# Minibinder variants against an actinomycete response regulator

The target is a response regulator transcription factor from Actinomycetes, and the sequence used may represent a single domain.

Target sequence: MVLDPEVAAALVQAPRATSGPLDSLTARETDVLRLMAEGRSNAAIADTLFLSGGTVEKHVTAVFTKLGLEATPNENRRVLAVLRFLAD

The site combines a short N-terminal helix, its flanking loops and the C-terminal helix. The binder is a helical miniprotein of 94 residues.

Starting design: SNSLTSLEERLLNVILEMLDETLKENGMSKKKRKKVKKKVRKKVKKLAKKGKPIDKIDILMAIYEVFKNDPDVNGLFFKFLKVFRKQVEKIRSQ

Folding the sequences together gives this model.
């Protein structure tokens, strides 16, 4: 694969609209996002972290808010959060 | 019509090469891989018509949407993301 410098830079560049999004997460929110990135359901996350389902939902909502995803359609928020975590 | 910039087109092509590699390693035929990539290109071009710049996240999201709706590949998205991230780290370390 031949990469010109502009394409290489675009591949490694931080995503737009990310003024410290991952740095703004608490340790617990980061744990939740990491488990989301493993493809785990909220129920599985709750089991792993010894939290109620309601508490996990609050953490997931906080992750979406801190990553600036409130305007994103609900069905896409989870995968977009995961993409920012894994592609950053 | 195509409204992608030259850089955006080249970025899309590089990411689709990484996708092709993942699909090939997971047993997808050449015909199937070509069909999947064509669907991704179509989605990215539709997004570009809305006038916003296209970055790597937009392309990855388009790939997710194609995988989600295709039972042959719907379990491979996170395997692809692993490949993508590994390649990006390799580039970053050089």
């Amino acid at each position: 694969m031949v990469l010109d410098p502009e394409v290489a830079a675009a591949l490694v560049q931080a995503p737009r609209a990310t003024s410290g999004p991952l740095d703004s997460l608490t340790a617990r929110e980061t744990d939740v996002l990491r488990l989301m990135a493993e493809g785990r359901s909220n129920a599985a996350i709750a089991d792993t972290l010894f939290l109620s389902g309601g508490t996990v939902e609050k953490h997931v909502t906080a992750v979406f808010t801190k990553l600036g995803l409130e305007a994103t359609p609900n069905e896409n928020r989870r995968v977009l959060a995961v993409l920012r975590f894994l592609a950053d | 019509s195509n409204s992608l910039t030259s850089l955006e087109e080249r970025l899309l092509n590089v990411i689709l090469e990484m996708l092709d590699e993942t699909l090939k390693e997971n047993g997808m035929s050449k015909k199937k891989r070509k069909k999947v990539k064509k669907k991704v290109r179509k989605k990215v071009k539709k997004l570009a018509k809305k006038g916003k710049p296209i970055d790597k996240i937009d392309i990855l999201m388009a790939i997710y949407e194609v995988f989600k709706n295709d039972p042959d590949v719907n379990g491979l998205f996170f395997k692809f993301l692993k490949v993508f991230r590994k390649q990006v780290e390799k580039i970053r370390s050089q």

All structures and binding effects described here come from computation, not experiment. Each variant is made from the working design, the best so far, and compared with it.

## Glu17Trp, Lys56Tyr and Leu60Val

Predicted binding is weaker with these mutations. In the starting binder, Glu17 grazes target Met1, Lys56 hydrogen-bonds to the backbone of target Leu11 and Gln13, and Leu60 rests on target Leu83. The variant cannot be placed reliably, so its new contacts are unknown. The starting design stays as the working design.

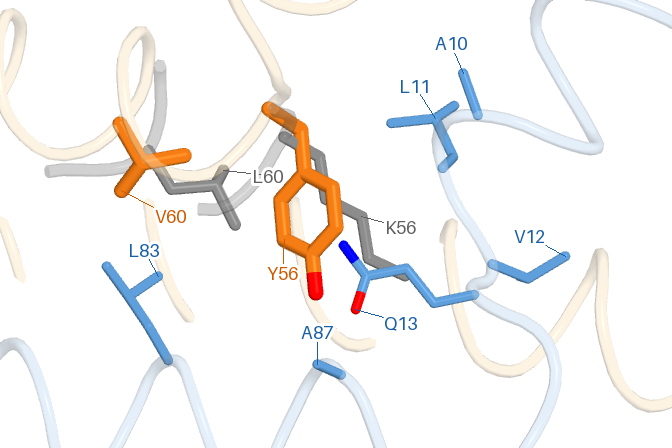
Lys56Tyr and Leu60Val near target Leu11, Gln13 and Leu83, with old side chains in gray, new ones in orange and target residues in blue. Dashes in these pictures mark polar contacts in a single prediction; the text follows the consensus of the predictions, so the two can differ.

## Val14Ser and Lys56Ser

This pair weakens predicted binding and is dropped. Binder Val14 lies against target Leu3 and Val7, a nonpolar patch that serine may suit poorly, and position 56 is shortened at the same time. With no dependable model of the complex, neither mutation can be singled out.

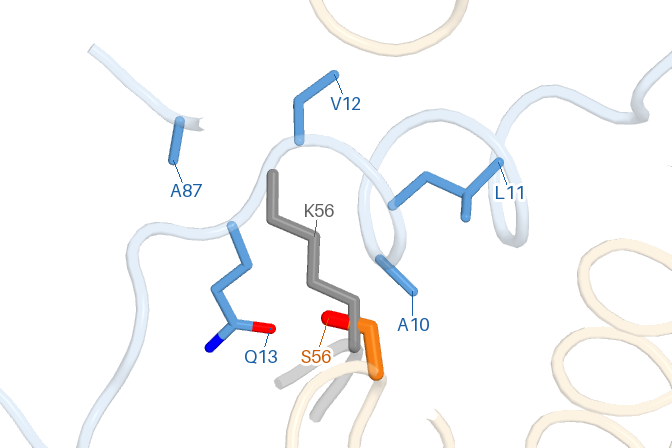
Lys56Ser beside target Leu11, Val12 and Gln13.

## Val14Leu, Ile57Ala and Tyr64Trp

The variant is predicted to bind more weakly and is not kept. Alanine removes most of binder Ile57, which covers target Pro15, Leu83 and Ala87. The other mutations add bulk near target Leu3 and Val7 (position 14) and Val79 (position 64). A cavity or crowding could be responsible, but the binding geometry is uncertain.

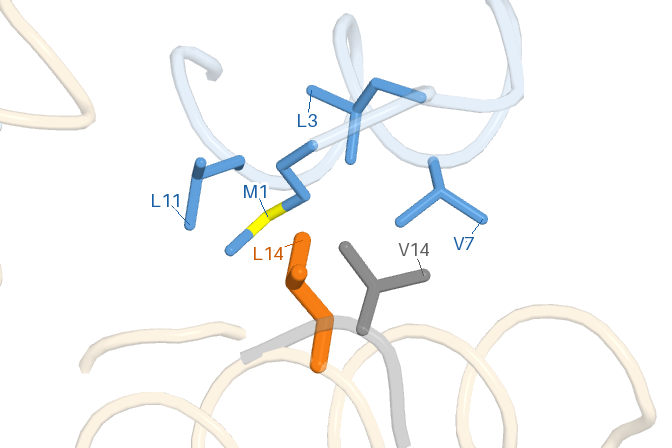
Val14Leu with target Leu3, Val7 and Leu11.

## Glu17Asp and Asp55Ala

Weaker predicted binding rules out this combination. Binder Glu17 is peripheral, whereas Asp55 forms a salt bridge with target Arg16 that alanine cannot make. That loss is a plausible cause, although no reliable structure supports it.

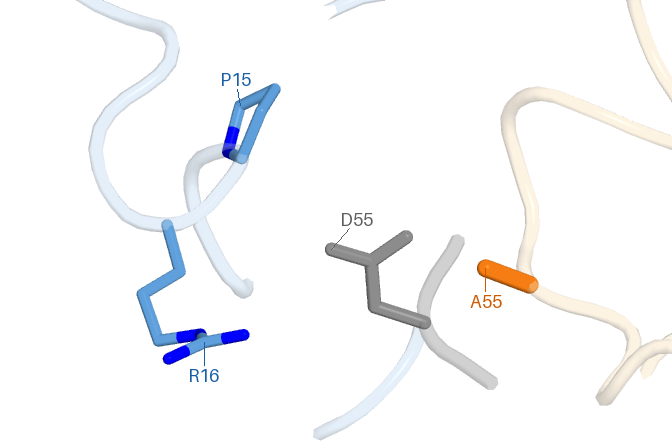
Asp55Ala next to target Pro15 and Arg16.

## Arg10Leu, Tyr64Leu and Ile91Tyr

These mutations give weaker predicted binding and are discarded. Leucine cannot reproduce the salt bridges from binder Arg10 to target Asp4 and Glu6. Position 64 loses its ring beside target Val79, while position 91 gains one among target Leu3, Ala8, Leu11 and Val12. How the variant docks is unresolved.

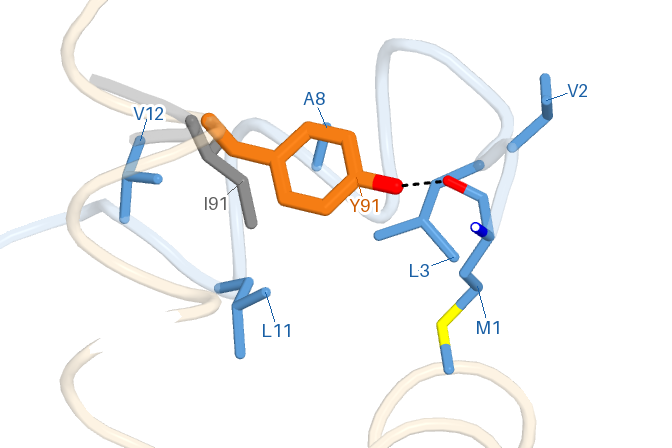
Ile91Tyr among target Leu3, Ala8, Leu11 and Val12.

## Leu11Val, Asp55Tyr and Lys56Glu

Predicted binding weakens, and the working design stands. Valine shortens the binder side chain that meets target Ala10 and Leu11. Tyrosine removes the charge facing target Arg16, and glutamate cannot donate lysine's hydrogen bonds to the target backbone. Any of these could matter, since the modelled placement is unreliable.

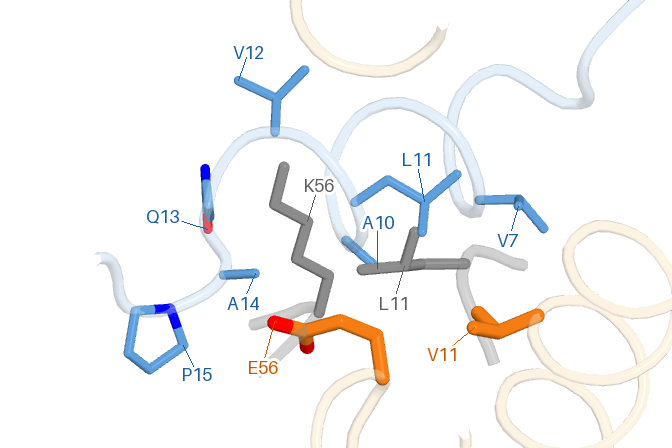
Lys56Glu and Leu11Val near target Ala10, Leu11 and Gln13.

## Leu7Met, Arg10Thr and Ile91Leu

This set is rejected because predicted binding is weaker. Binder positions 7, against target Glu6 and Val7, and 91, against the target's N-terminal helix, both remain hydrophobic. Losing the Arg10 charge opposite target Asp4 and Glu6 is the largest chemical change and a reasonable suspect, though the complex is too uncertain to confirm it.

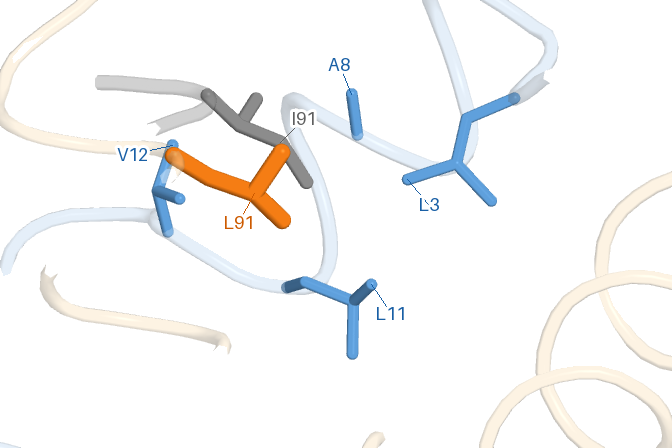
Ile91Leu with target Leu3, Ala8, Leu11 and Val12.

## Arg10Tyr, Leu60Trp and Ile91Ala

Predicted binding is much weaker, and the variant is set aside. The binder again loses its Arg10 salt bridges, while also gaining a large ring near target Leu83 and losing bulk near target Ala8 and Val12. No trustworthy arrangement emerges to show which change matters most.

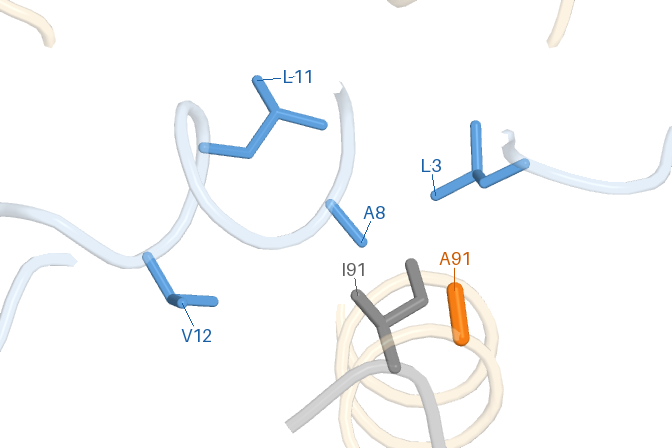
Ile91Ala facing target Leu3, Ala8, Leu11 and Val12.

## Ile15Thr and Arg92Pro

Together these make predicted binding weaker, so neither is retained. Threonine adds polarity where binder Ile15 meets target Leu11. Proline cannot replace the hydrogen bond from binder Arg92 to the target Val12 backbone and may distort helix 4. The variant's contacts cannot be determined.

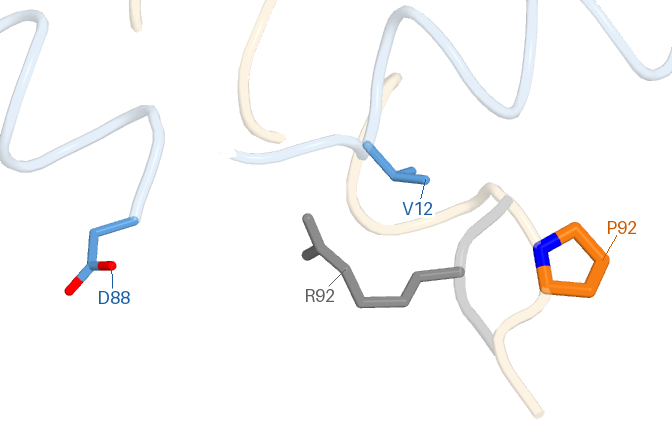
Arg92Pro near target Val12 and Asp88.

## Lys56Ser and Tyr64Leu

The outcome is weaker predicted binding, leaving the starting design in place. Binder Ser56 only brushes target Ala10, Leu11 and Ala14, without lysine's backbone hydrogen bonds. Binder Leu64 makes scant contact with target Val79, which tyrosine packs against. Loosening both spots together may explain the result.

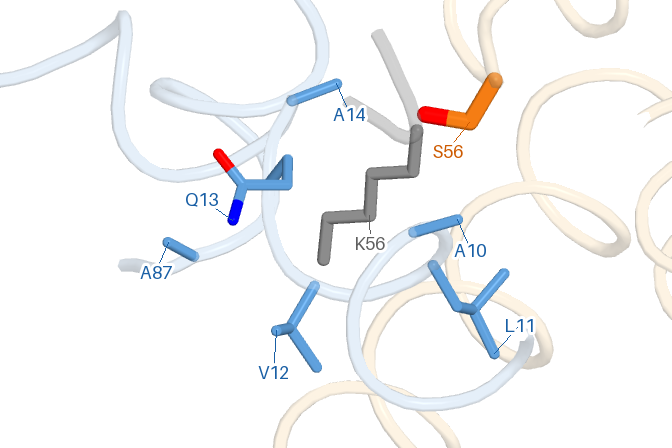
Lys56Ser with target Ala10, Leu11, Gln13 and Ala14.

## Ile57Leu, Phe77Leu and Val88Lys

Predicted binding is much stronger, and this variant becomes the working design. Binder Leu57 retains target Leu83 and Ala87 but leaves Pro15, and binder Leu77 keeps the contact with target Val79. Binder Lys88 still lies against target Val12 and adds hydrogen bonds to the backbone of target Leu86 and Asp88. Lysine plausibly suits this spot because its hydrocarbon stem can cover valine while its amine reaches carbonyls at the end of the target's last helix.

Elsewhere, binder Tyr64 gains hydrogen bonds to target Glu75 and the Asn76 backbone and contacts target Leu80, while binder Leu60 eases away from target Leu83. The gain cannot be assigned to any single mutation.

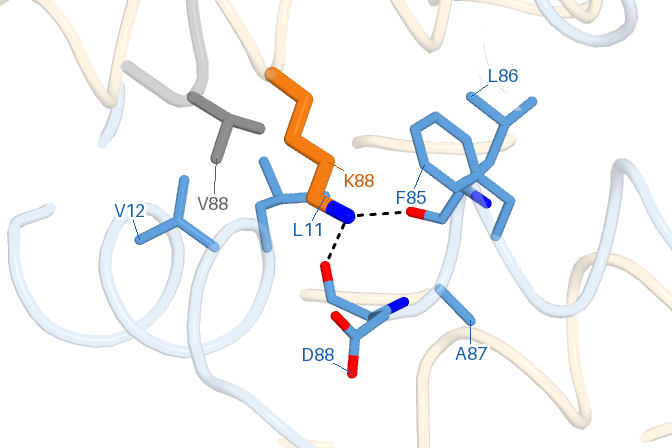
Val88Lys with target Val12, Leu86 and Asp88.

## Arg10Tyr, Phe78Lys and Ile91Met

These changes leave predicted binding much weaker and are not carried forward. Binder Tyr10 keeps target Val7 but lacks the salt bridges to Asp4 and Glu6. Binder Phe78 covers target Gly39, Val79 and Val82, whereas lysine finds no lasting partner. Binder Met91 retains only target Ala8 and Val12, and binder helix 1 also sheds some packing. The combined loss of charge pairing and nonpolar contact probably outweighs a new hydrogen bond from binder Lys88 to the target Phe85 backbone.

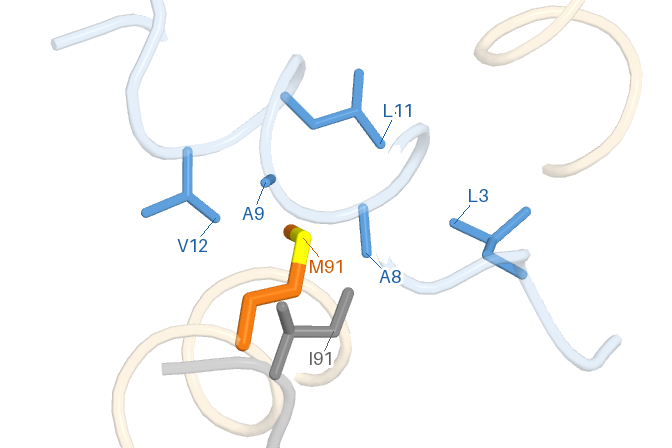
Ile91Met near target Leu3, Ala8, Leu11 and Val12.

## Ile15Phe, Leu60Phe and Arg85Met

Binding is predicted to be weaker, so the working design is unchanged. Binder Phe60 sits more fully on target Leu83, Leu86 and Ala87, and binder Met85 adds target Ala37 and Phe85 to its neighbours. However, binder Phe15 hardly reaches target Leu11, and hydrogen bonds from binder Lys56 and Arg92 to the backbone of target Gln13 and Val12, respectively, disappear. Extra packing on one target helix may come at the expense of the other.

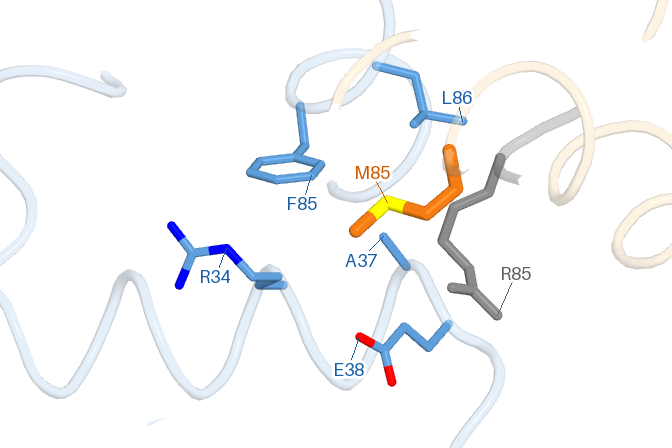
Arg85Met beside target Ala37, Glu38, Phe85 and Leu86.

## Lys56Ser and Ile91Ala

This pair strengthens predicted binding and gives the new working design. Binder Ser56 gives up lysine's backbone hydrogen bonds and only skims target Ala10 and Leu11, while binder Ala91 touches target Ala8 alone. Binder Leu7, Pro53 and Leu57 gain contacts with target Ala10, Arg16 and Pro15, respectively, although a few others are lost.

The local contacts do not explain the improvement; smaller side chains may let the partners settle differently. Both mutations appear earlier in variants with weaker predicted binding, so their effect may depend on the accompanying changes.

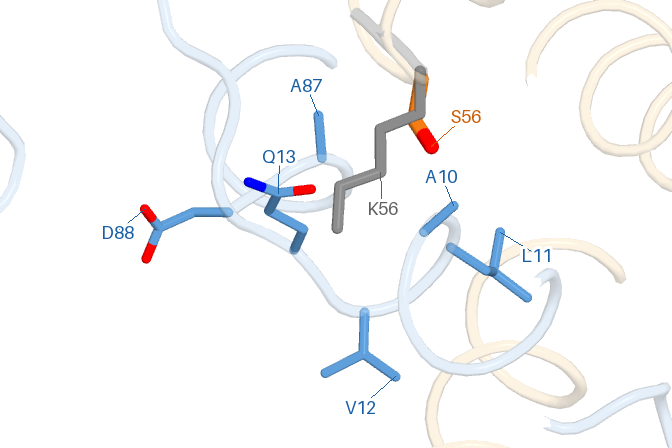
Lys56Ser near target Ala10, Leu11, Gln13 and Ala87.

## Glu17Gln, Ala62Ser and Gln87Val

Predicted binding is essentially unchanged, and the mutations are not adopted. Binder Gln17 picks up target Met1, position 62 stays out of the interface, and binder Val87 lightly touches target Leu3 as well as Met1 and Leu11. Binder Met18 regains a contact with target Leu11. These additions appear too marginal to matter.

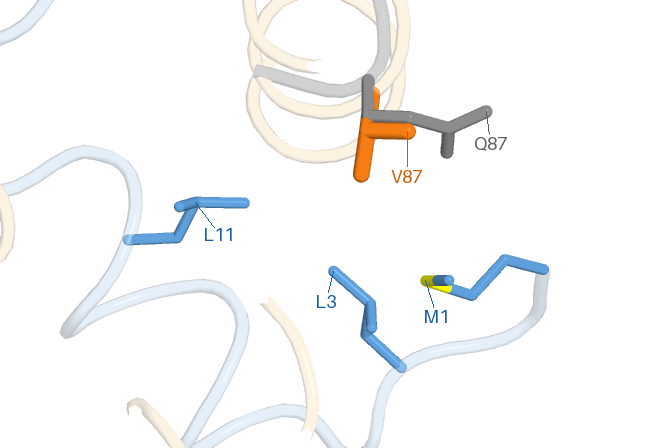
Gln87Val with target Met1, Leu3 and Leu11.

## Glu17Gln and Gln87Val

The pair alone also leaves predicted binding about the same and is not kept. Binder Gln17, Val87 and Met18 make the same contacts as in the preceding variant, suggesting that Ala62Ser has little effect.

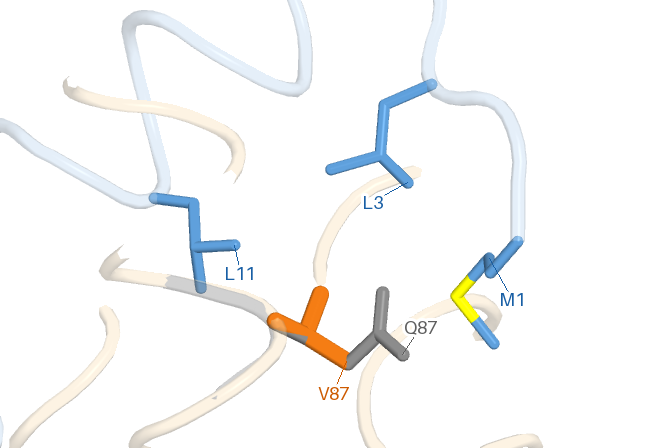
Gln87Val beside target Met1, Leu3 and Leu11.

## Final design

The best design carries Lys56Ser, Ile57Leu, Phe77Leu, Val88Lys and Ile91Ala. Its predicted binding is much stronger than that of the start, and its interface is modelled with confidence.

Final sequence: SNSLTSLEERLLNVILEMLDETLKENGMSKKKRKKVKKKVRKKVKKLAKKGKPIDSLDILMAIYEVFKNDPDVNGLLFKFLKVFRKQKEKARSQ

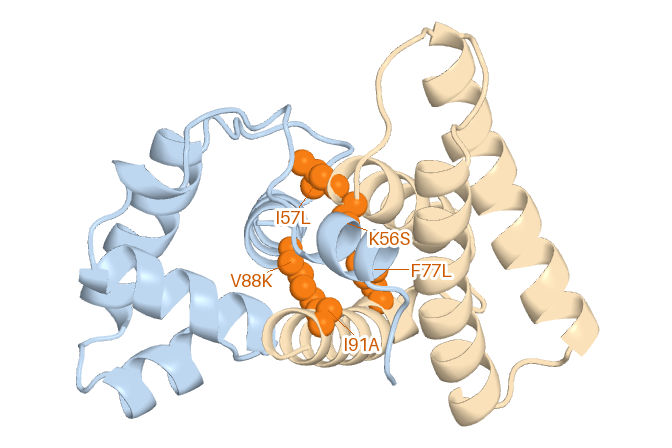
The whole final complex, with the target pale blue, the binder pale orange and side chains that differ from the start as orange spheres.

## What the target wants from a binder

The predictions favor nonpolar cover for both target helices. Binder Leu7, Leu11, Val14, Ile15 and Phe84 meet the N-terminal segment around target Val7 and Leu11. Binder Leu57, Leu60, Met61, Leu77, Phe78 and Leu81 cover the C-terminal helix from target Val79 to Ala87.

Polar anchors surround this core. Binder Arg10 pairs with target Asp4 and Glu6, Lys68 with target Glu75, and Arg85 with target Glu38. Binder Tyr64 combines packing with hydrogen bonds to target Glu75 and Asn76, Asp55 engages the target Arg16 backbone, and Lys88 reaches the target's C-terminal backbone. Alongside Leu57, Leu77 and Lys88, small residues at binder positions 56 and 91 are favored as a pair.

The predictions argue against replacing binder Arg10 or Tyr64, placing a charge at position 78, or adding aromatic bulk at positions 15 and 60. These mutations are all tested in combinations, so each individual warning remains an inference.